# Nanobody design against the Aeromicrobium major tail protein

Target, the Aeromicrobium major tail protein (possibly one domain): MAIKSYIVGPGSLIFGAPGSPEEMAAQITSCTATPSADVGDPVDVLSGEQLPGERTTTWVLEGNFLQDISETGITTYTLDNDGVTVPFVFIPNDVEARSLSGNVIIAATAIGGDVKARANADFEFSCVGTPALGDVAP

Starting nanobody, numbered sequentially along the chain: EVQLVESGGGLVQPGGSLRLSCVGSGRGAIYDIAGWYRQAPGQEPEFLARILYSGDTNYADSVKGRFTISRDLAKSTVYLQMDYLKPEDTAVYYCNAFRIRERLFAWGQGTQVTVSS

Predicted starting complex, target first:
């Protein structure tokens, strides 16, 4: 059995905010879609039996970017769209031509940092629903 | 320079059906990923359905079993068939599309759907 792997990058990250869709790959230093599973409390019933808790899975799109506070920069974008649900497409590697598509809630990110250092910011955008992995058109 | 135009909205009684159309212009406007969203006044946009390049579809739980997304690539058109409509389906319906190779994204202008007796 052959080991299969891929390297993240070069790829793409595109957000579809109303009126201002932007491709952000040039600023992104890391990007990961991360699932998290949770199991609710069991339900006890009068017969003495117990129903198991429900399992739910939530996803976040998280990573880091180099700040850009210009009018069209990624930092400004996250500030302007704080709390807005937007569609996204994440392509970890353009050669593999696989996309992860879904919806995220944009959240404002940090502005500023250490004096004389390149400013970056972590981002963590909650997904609405489960993102889908699919092929990119040739 | 992708442009999307929705049509097919209108007034319908509860339990009724509508079919929305989203016609794309420009090279391969709906070829990669296309989707439908809706927004009621004072609410955040809600994802409804998405169709991928492969033809695979995804639906929000709120509309699964009632709404069906499809497309006709020759006509550059994406459809949303909405069955068994409820008053809570009243909203402006938007289509969107990604053109991944061109790294572009576009929304349509919206079409009003009103479900009331």
């Amino acid at each position: 059995m052959a080991i299969k792997s891929y390297i993240v990058g070069p790829g793409s990250l595109i957000f579809g905010a109303p009126g201002s869709p932007e491709e952000m790959a040039a600023q992104i230093t890391s990007c990961t879609a991360t699932p998290s599973a949770d199991v609710g409390d069991p339900v006890d019933v009068l017969s003495g039996e117990q129903l198991p808790g429900e399992r739910t899975t939530t996803w976040v799109l998280e990573g880091n970017f180099l700040q850009d506070i210009s009018e069209t920069g990624i930092t400004t974008y996250t500030l302007d769209n704080d709390g807005v649900t937007v569609p996204f497409v994440f392509i970890p590697n353009d050669v593999e031509a696989r996309s992860l598509s879904g919806n995220v809630i944009i959240a404002a990110t940090a502005i500023g940092g250490d004096v004389k250092a390149r400013a970056n910011a972590d981002f963590e955008f909650s997904c609405v629903g489960t993102p889908a992995l699919g092929d990119v058109a040739p | 320079e992708v442009q999307l135009v929705e049509s097919g909205g209108g007034l319908v009684q509860p339990g009724g059906s509508l079919r929305l159309s989203c016609v794309g212009s420009g090279r391969g406007a709906i070829y990669d990923i296309a989707g439908w969203y809706r927004q009621a006044p004072g609410q955040e946009p809600e994802f409804l359905a998405r169709i991928l390049y492969s033809g695979d579809t995804n639906y929000a739980d709120s509309v699964k079993g009632r709404f069906t997304i499809s497309r006709d690539l020759a006509k550059s058109t994406v459809y949303l068939q909405m069955d068994y409509l409820k008053p809570e389906d009243t909203a402006v319906y938007y289509c969107n599309a990604f053109r991944i190779r061109e790294r572009l994204f576009a929304w349509g202008q919206g079409t009003q759907v009103t479900v009331s007796s």

All structures and binding outcomes here are computed, not measured.

## Round 1: Y53L + N96S

Q: Binder Tyr53, in CDR2, rests against target Asp135, Ala137 and Pro138, while Asn96, in CDR3, grazes Pro87. What is the predicted effect of Y53L + N96S on binding?

A: Decline, a large one, so the starting design remains the current lead. No reliable pose emerges. Leucine may cover the target's tail less well than tyrosine.

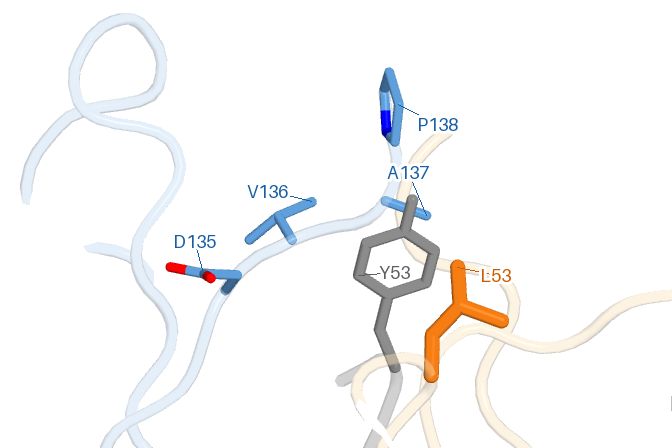
Y53L overlaid on the earlier pose near target Asp135 to Pro138, with the old side chain gray, the new one orange and target residues blue. Here and below, any dashes link polar atoms that lie close in one sampled model; the text goes by what most predictions agree on, which may be fewer bonds.

## Round 2: N58A + F98W + R101K

Q: Binder Asn58 grazes target Ala132, Phe98 lies on Ile14 and Pro87 to Val89, and Arg101 hydrogen-bonds to the backbone of Ala137 and Pro138. Would these changes give a firmer predicted hold?

A: No, a weaker one. Trp98 also reaches target Phe15 and Gly16, but Ala58 makes no lasting contact, and Lys101 and binder Trp107 are left without backbone hydrogen bonds. Those losses may outweigh the extra packing.

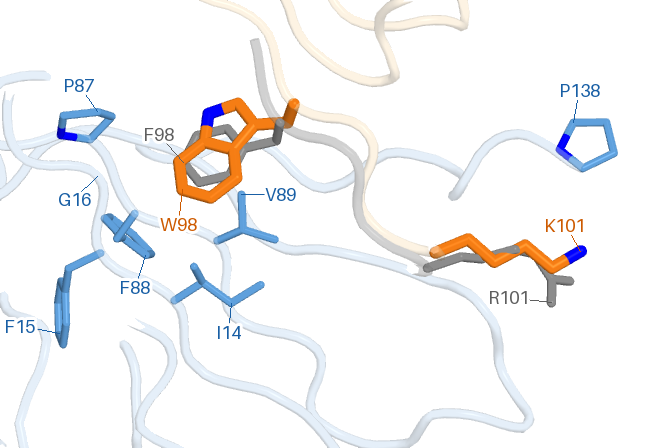
F98W + R101K with target Ile14 to Gly16, Pro87 to Val89 and Pro138.

## Round 3: N58E + F105R

Q: Binder Asn58 skims target Ala132, and Phe105, in CDR3, sits on Gly16 and Pro87. True or false: this pair strengthens predicted binding.

A: False; it gets much weaker, with no dependable pose. Placing arginine's charge on a nonpolar patch is a likely cost.

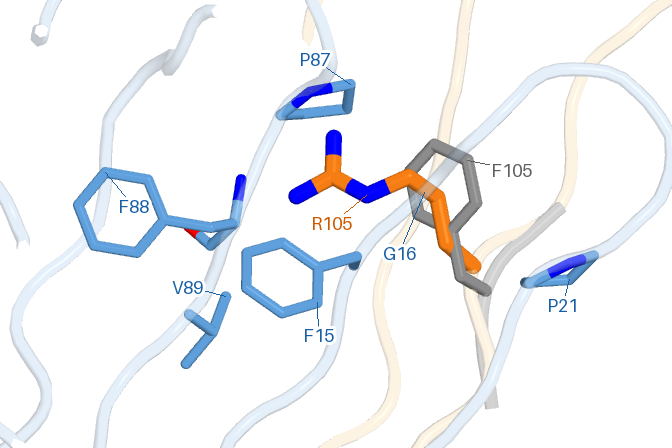
F105R overlaid on the earlier pose near target Gly16 and Pro87.

## Round 4: I33T + N96S + R103N

Q: Binder Ile33 brushes target Val89, Ser99 and Ser101, and Asn96 brushes Pro87. Arg103 hydrogen-bonds to Ser12, touches Glu23 and forms a salt bridge with Asp94. What is the predicted consequence?

A: A steep decline, and the binder cannot be placed reliably. Short, neutral asparagine cannot form the salt bridge, though the other changes may contribute.

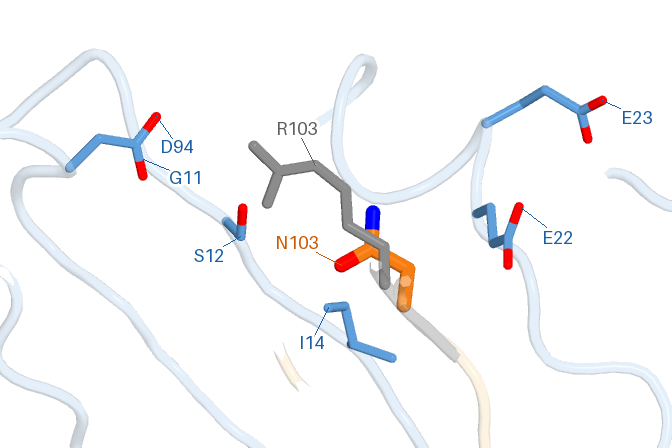
R103N with target Ser12, Glu23 and Asp94.

## Round 5: R101P + R103P

Q: In the binder's CDR3, Arg101 engages the backbone of target Ala137 and Pro138, and Arg103 engages Ser12 and Asp94. Would two prolines be expected to hold more firmly?

A: No, far less firmly, with no trustworthy pose. Proline offers neither charge nor hydrogen-bond donors, and may distort the loop.

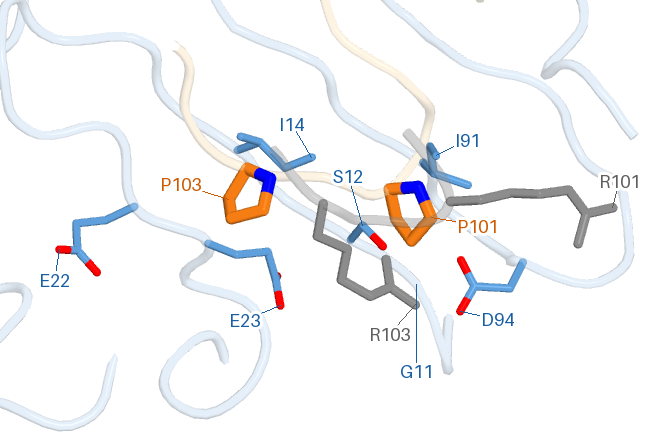
R101P + R103P overlaid on the earlier pose near target Ser12, Glu23 and Asp94.

## Round 6: N96Y + I100Y

Q: Binder Asn96 has only slight contact with target Pro87, while Ile100 nestles against Val89, Ile91 and Val136. True or false: two tyrosines strengthen predicted binding.

A: True, and this variant becomes the current lead. Tyr96 settles on target Pro87, which binder Phe98 leaves, and Tyr100 keeps Ile91 and Val136. Binder Arg50 gains a hydrogen bond to the Thr130 backbone. Aromatic rings often pack well against proline, which may help, but neither change is tested alone.

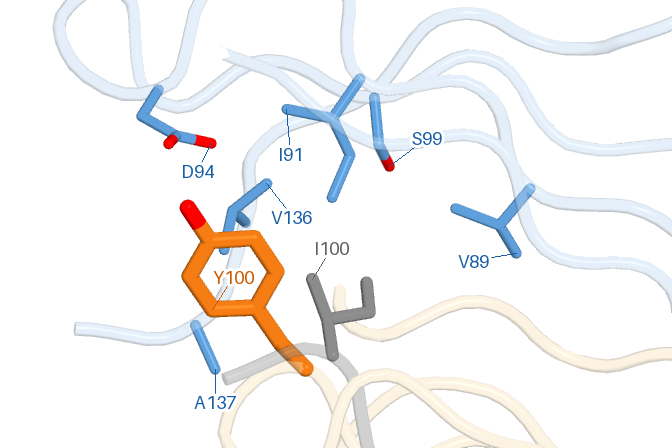
I100Y with target Val89, Ile91 and Val136.

## Round 7: F98Y + R103P

Q: Binder Phe98 now covers target Ile14 and Val89, while Arg103 holds Ser12 and Asp94 and leans on Ile14 and Ile91. What verdict describes the predicted effect?

A: Decline, by a wide margin. Tyr98 keeps both contacts, but Pro103 merely grazes target Ile14, suggesting that the loss of arginine does the harm.

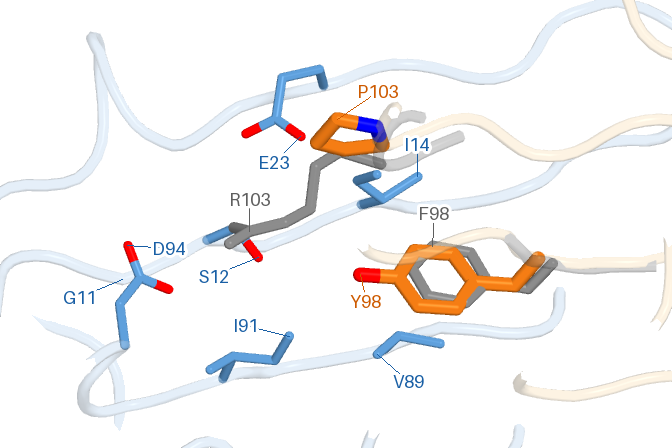
F98Y + R103P with target Ser12, Ile14, Val89 and Asp94.

## Round 8: F98M + Y100R

Q: Binder Phe98 and Tyr100 cover target Ile14, Val89, Ile91 and Val136. Would methionine and arginine tighten the predicted hold?

A: No, it loosens greatly, and no convincing pose remains. This greasy surface probably suits rings better than flexible chains, especially a charged one.

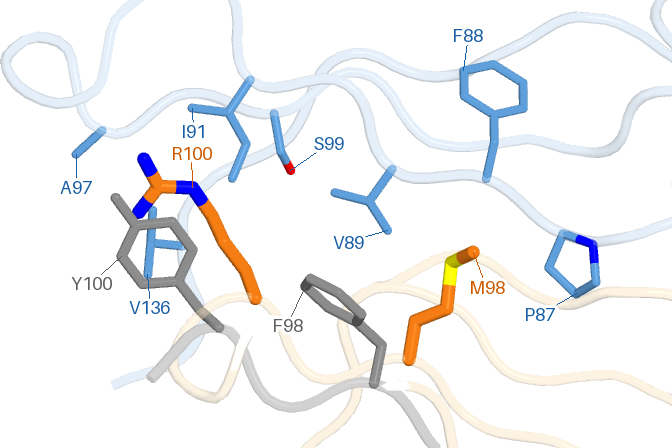
F98M + Y100R with target Val89, Ile91 and Val136.

## Round 9: D32V + R50M

Q: Binder Asp32, in CDR1, grazes target Ala137, and Arg50, in CDR2, hydrogen-bonds to the backbone of Ser101 and Thr130. True or false: this pair improves predicted binding.

A: False; it is essentially unchanged, and the current lead stays. Val32 makes no stable contact, while Met50 lies against target Pro87, Gly102 and Asn103. Packing may offset the lost hydrogen bonds.

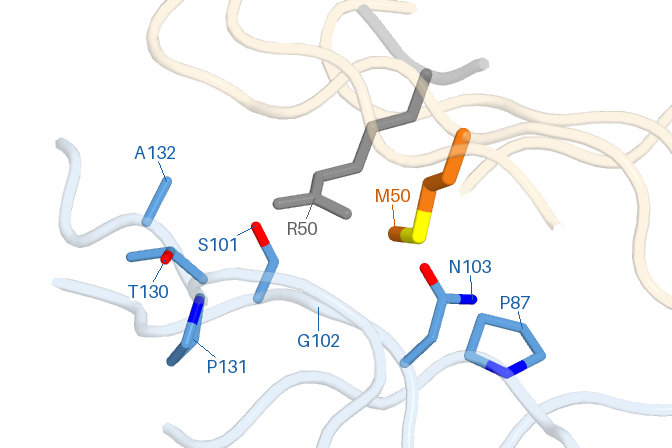
R50M with target Pro87, Ser101 to Asn103 and Thr130.

## Round 10: L52R + Y53S

Q: In the binder's CDR2, Leu52 skims target Ser101 and Ala132, and Tyr53 rests on Ala137. What is the predicted consequence?

A: A large decline, without a reliable pose. Serine may be too small to reach the target's tail, or Arg52 may fit poorly.

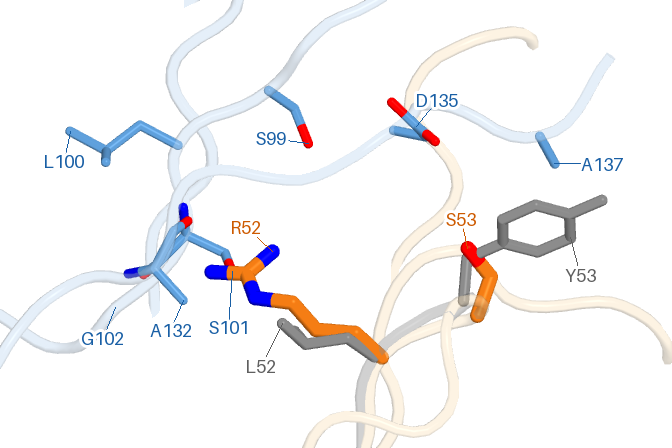
L52R + Y53S overlaid on the earlier pose near target Ser101, Ala132 and Ala137.

## Round 11: R50L + Y53M

Q: Binder Arg50 bonds to the target backbone at Ser101 and Thr130, and Tyr53 touches Ala137. Would this variant be expected to hold more firmly?

A: No, about as firmly, so the current lead stays. The pose shifts: Leu50 meets target Asn103, Met53 meets Gly134, and binder Asp32 hydrogen-bonds to Ser99 and Ser101. These gains may balance the losses.

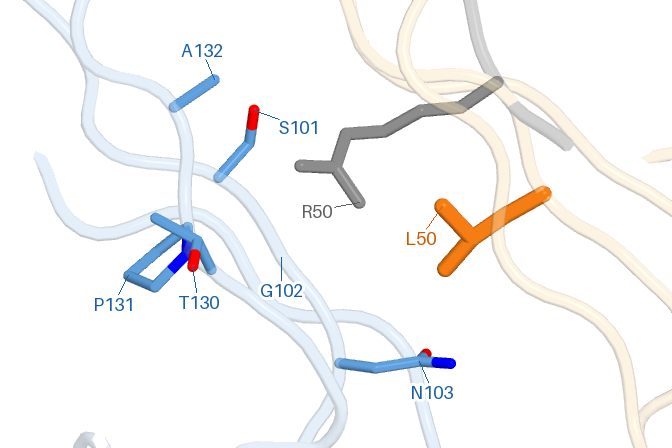
R50L with target Ser101 to Asn103 and Thr130.

## Round 12: Y100E + F105Y

Q: Binder Tyr100 lies on target Ile91 and Val136, and Phe105 spans Ile14 to Gly16 and Pro87 to Val89. True or false: this pair strengthens predicted binding.

A: False; it weakens sharply, leaving no credible pose. Both changes bring polar groups onto nonpolar surfaces, where shedding water is probably costly.

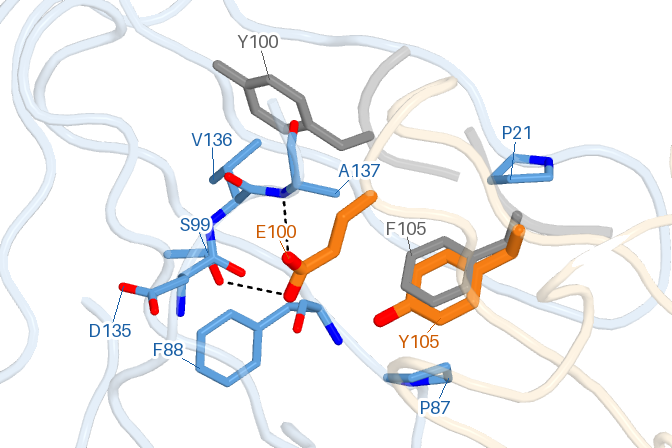
Y100E + F105Y with target Pro87, Phe88 and Val136.

## Round 13: Y53I + R103D + F105I

Q: Binder Tyr53 touches target Ala137, Arg103 pairs with Asp94, and Phe105 fills the patch between Ile14 and Val89. What is the predicted effect?

A: Decline, a severe one, with the pose uncertain. Asp103 would likely repel target Asp94, and the isoleucines offer less surface than the rings they replace.

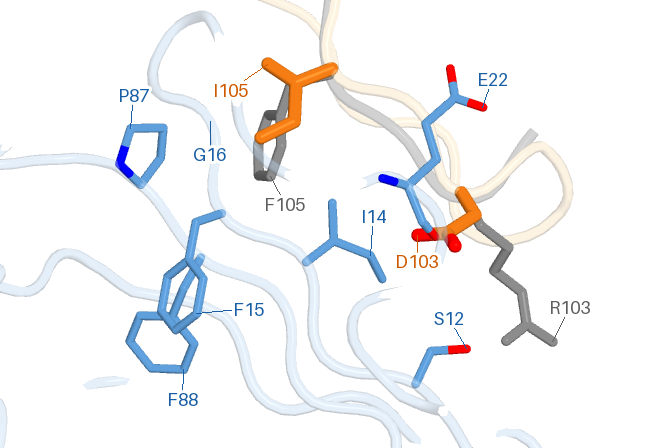
R103D + F105I overlaid on the earlier pose near target Ser12, Ile14 and Pro87.

## Round 14: I33F + Y53R + N58D

Q: Binder Ile33 brushes target Val89 and Ser101, Tyr53 rests on Ala137, and Asn58 brushes Ala132. Would these changes firm up the predicted hold?

A: Yes, and they enter the current lead. Phe33 presses on target Val89 and Ser101, Arg53 keeps Ala137, and Asp58 grazes Thr130. Binder Tyr100 gains a hydrogen bond to Ser99. The ring at 33 plausibly fills a gap, although no change is isolated.

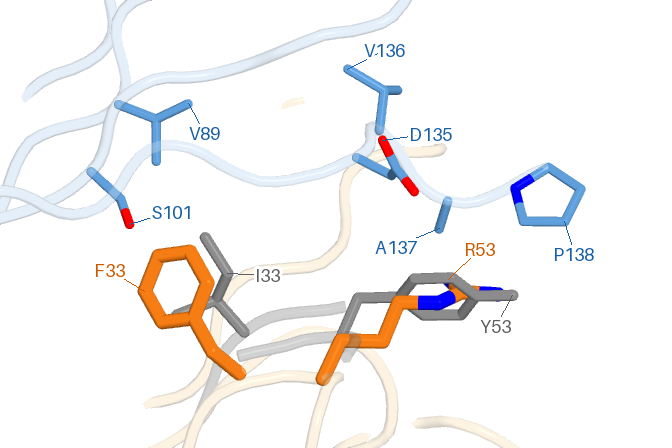
I33F + Y53R with target Val89, Ser101 and Ala137.

## Round 15: F33W + Y100I

Q: Binder Phe33 lies on target Val89 and Ser101, while Tyr100 hydrogen-bonds to Ser99 and touches Val136 and Ala137. True or false: this pair strengthens predicted binding.

A: False; it gets much weaker. Trp33 retains only target Ser101, and Ile100 only Val136. Tryptophan may be too bulky here, and isoleucine covers less than tyrosine.

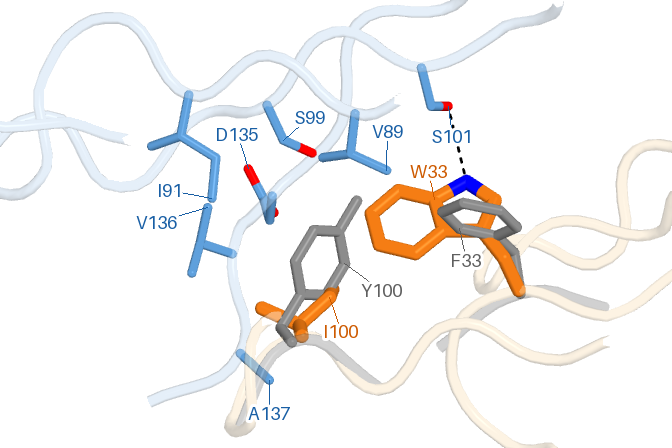
F33W + Y100I with target Val89, Ser99, Ser101 and Val136.

## Round 16: L52F + Y100I

Q: Binder Leu52 skims target Ser101 and Ala132, and Tyr100 engages Ser99, Val136 and Ala137. What is the predicted consequence?

A: Decline. Phe52 reaches target Ala132, and Ile100 touches Ile91 and Val136, but binder Arg53 loses Ala137. Two setbacks sharing Y100I suggest that tyrosine fits better.

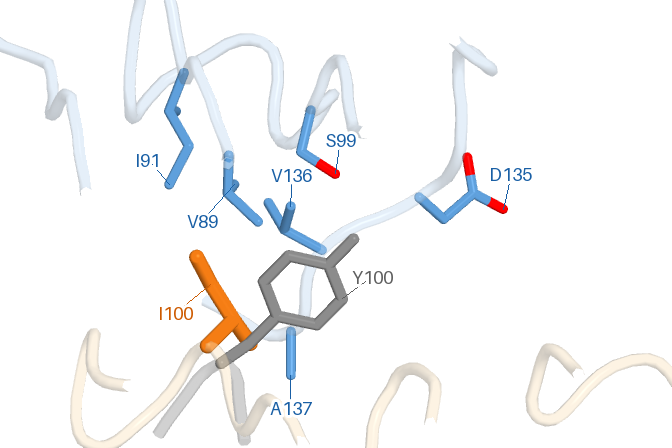
Y100I with target Ile91, Ser99 and Val136.

## Round 17: A34M + L104S

Q: Neither binder Ala34, in CDR1, nor Leu104, in CDR3, touches the target consistently. Would this variant be expected to hold more firmly?

A: Yes, and it becomes the current lead. Met34 makes no lasting contact, and Ser104 only grazes target Ile14. Binder Asp32 regains a hydrogen bond to the Ala137 backbone, while Tyr100 loses Ser99. The changed residues' own contacts do not explain the gain.

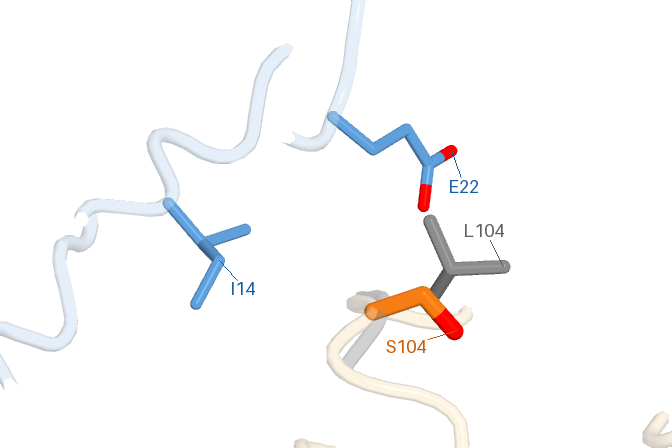
L104S with target Ile14 and Glu22.

## The best design

The round 17 variant is predicted to bind far better than the start, carrying I33F + A34M + Y53R + N58D + N96Y + I100Y + L104S.

Final sequence: EVQLVESGGGLVQPGGSLRLSCVGSGRGAIYDFMGWYRQAPGQEPEFLARILRSGDTDYADSVKGRFTISRDLAKSTVYLQMDYLKPEDTAVYYCYAFRYRERSFAWGQGTQVTVSS

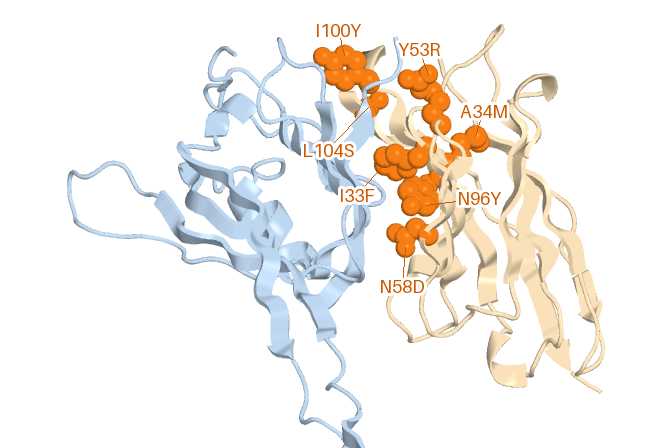
The final complex, with the target pale blue, the binder pale orange and changed side chains as orange spheres.

## What this target wants

The predictions favor aromatic cover for the target's nonpolar surface: binder Phe98 and Phe105 around Ile14 and Val89, Tyr96 on Pro87, Tyr100 on Ile91 and Val136, and Phe33 on Val89 and Ser101. Framework Tyr37, Phe47 and Trp107 add contacts around target Pro87 and Asn103.

They also favor binder Arg103, paired with target Asp94 and Ser12. Binder Asp32 and Arg53 hydrogen-bond to the backbone of the target's tail, though Asp32 appears replaceable, and position 50 tolerates arginine, methionine or leucine.

Changes came in groups, so individual blame is uncertain, but the predictions argue against replacing Arg103, putting charge at 100 or 105, placing proline in CDR3, or enlarging Phe33 to tryptophan.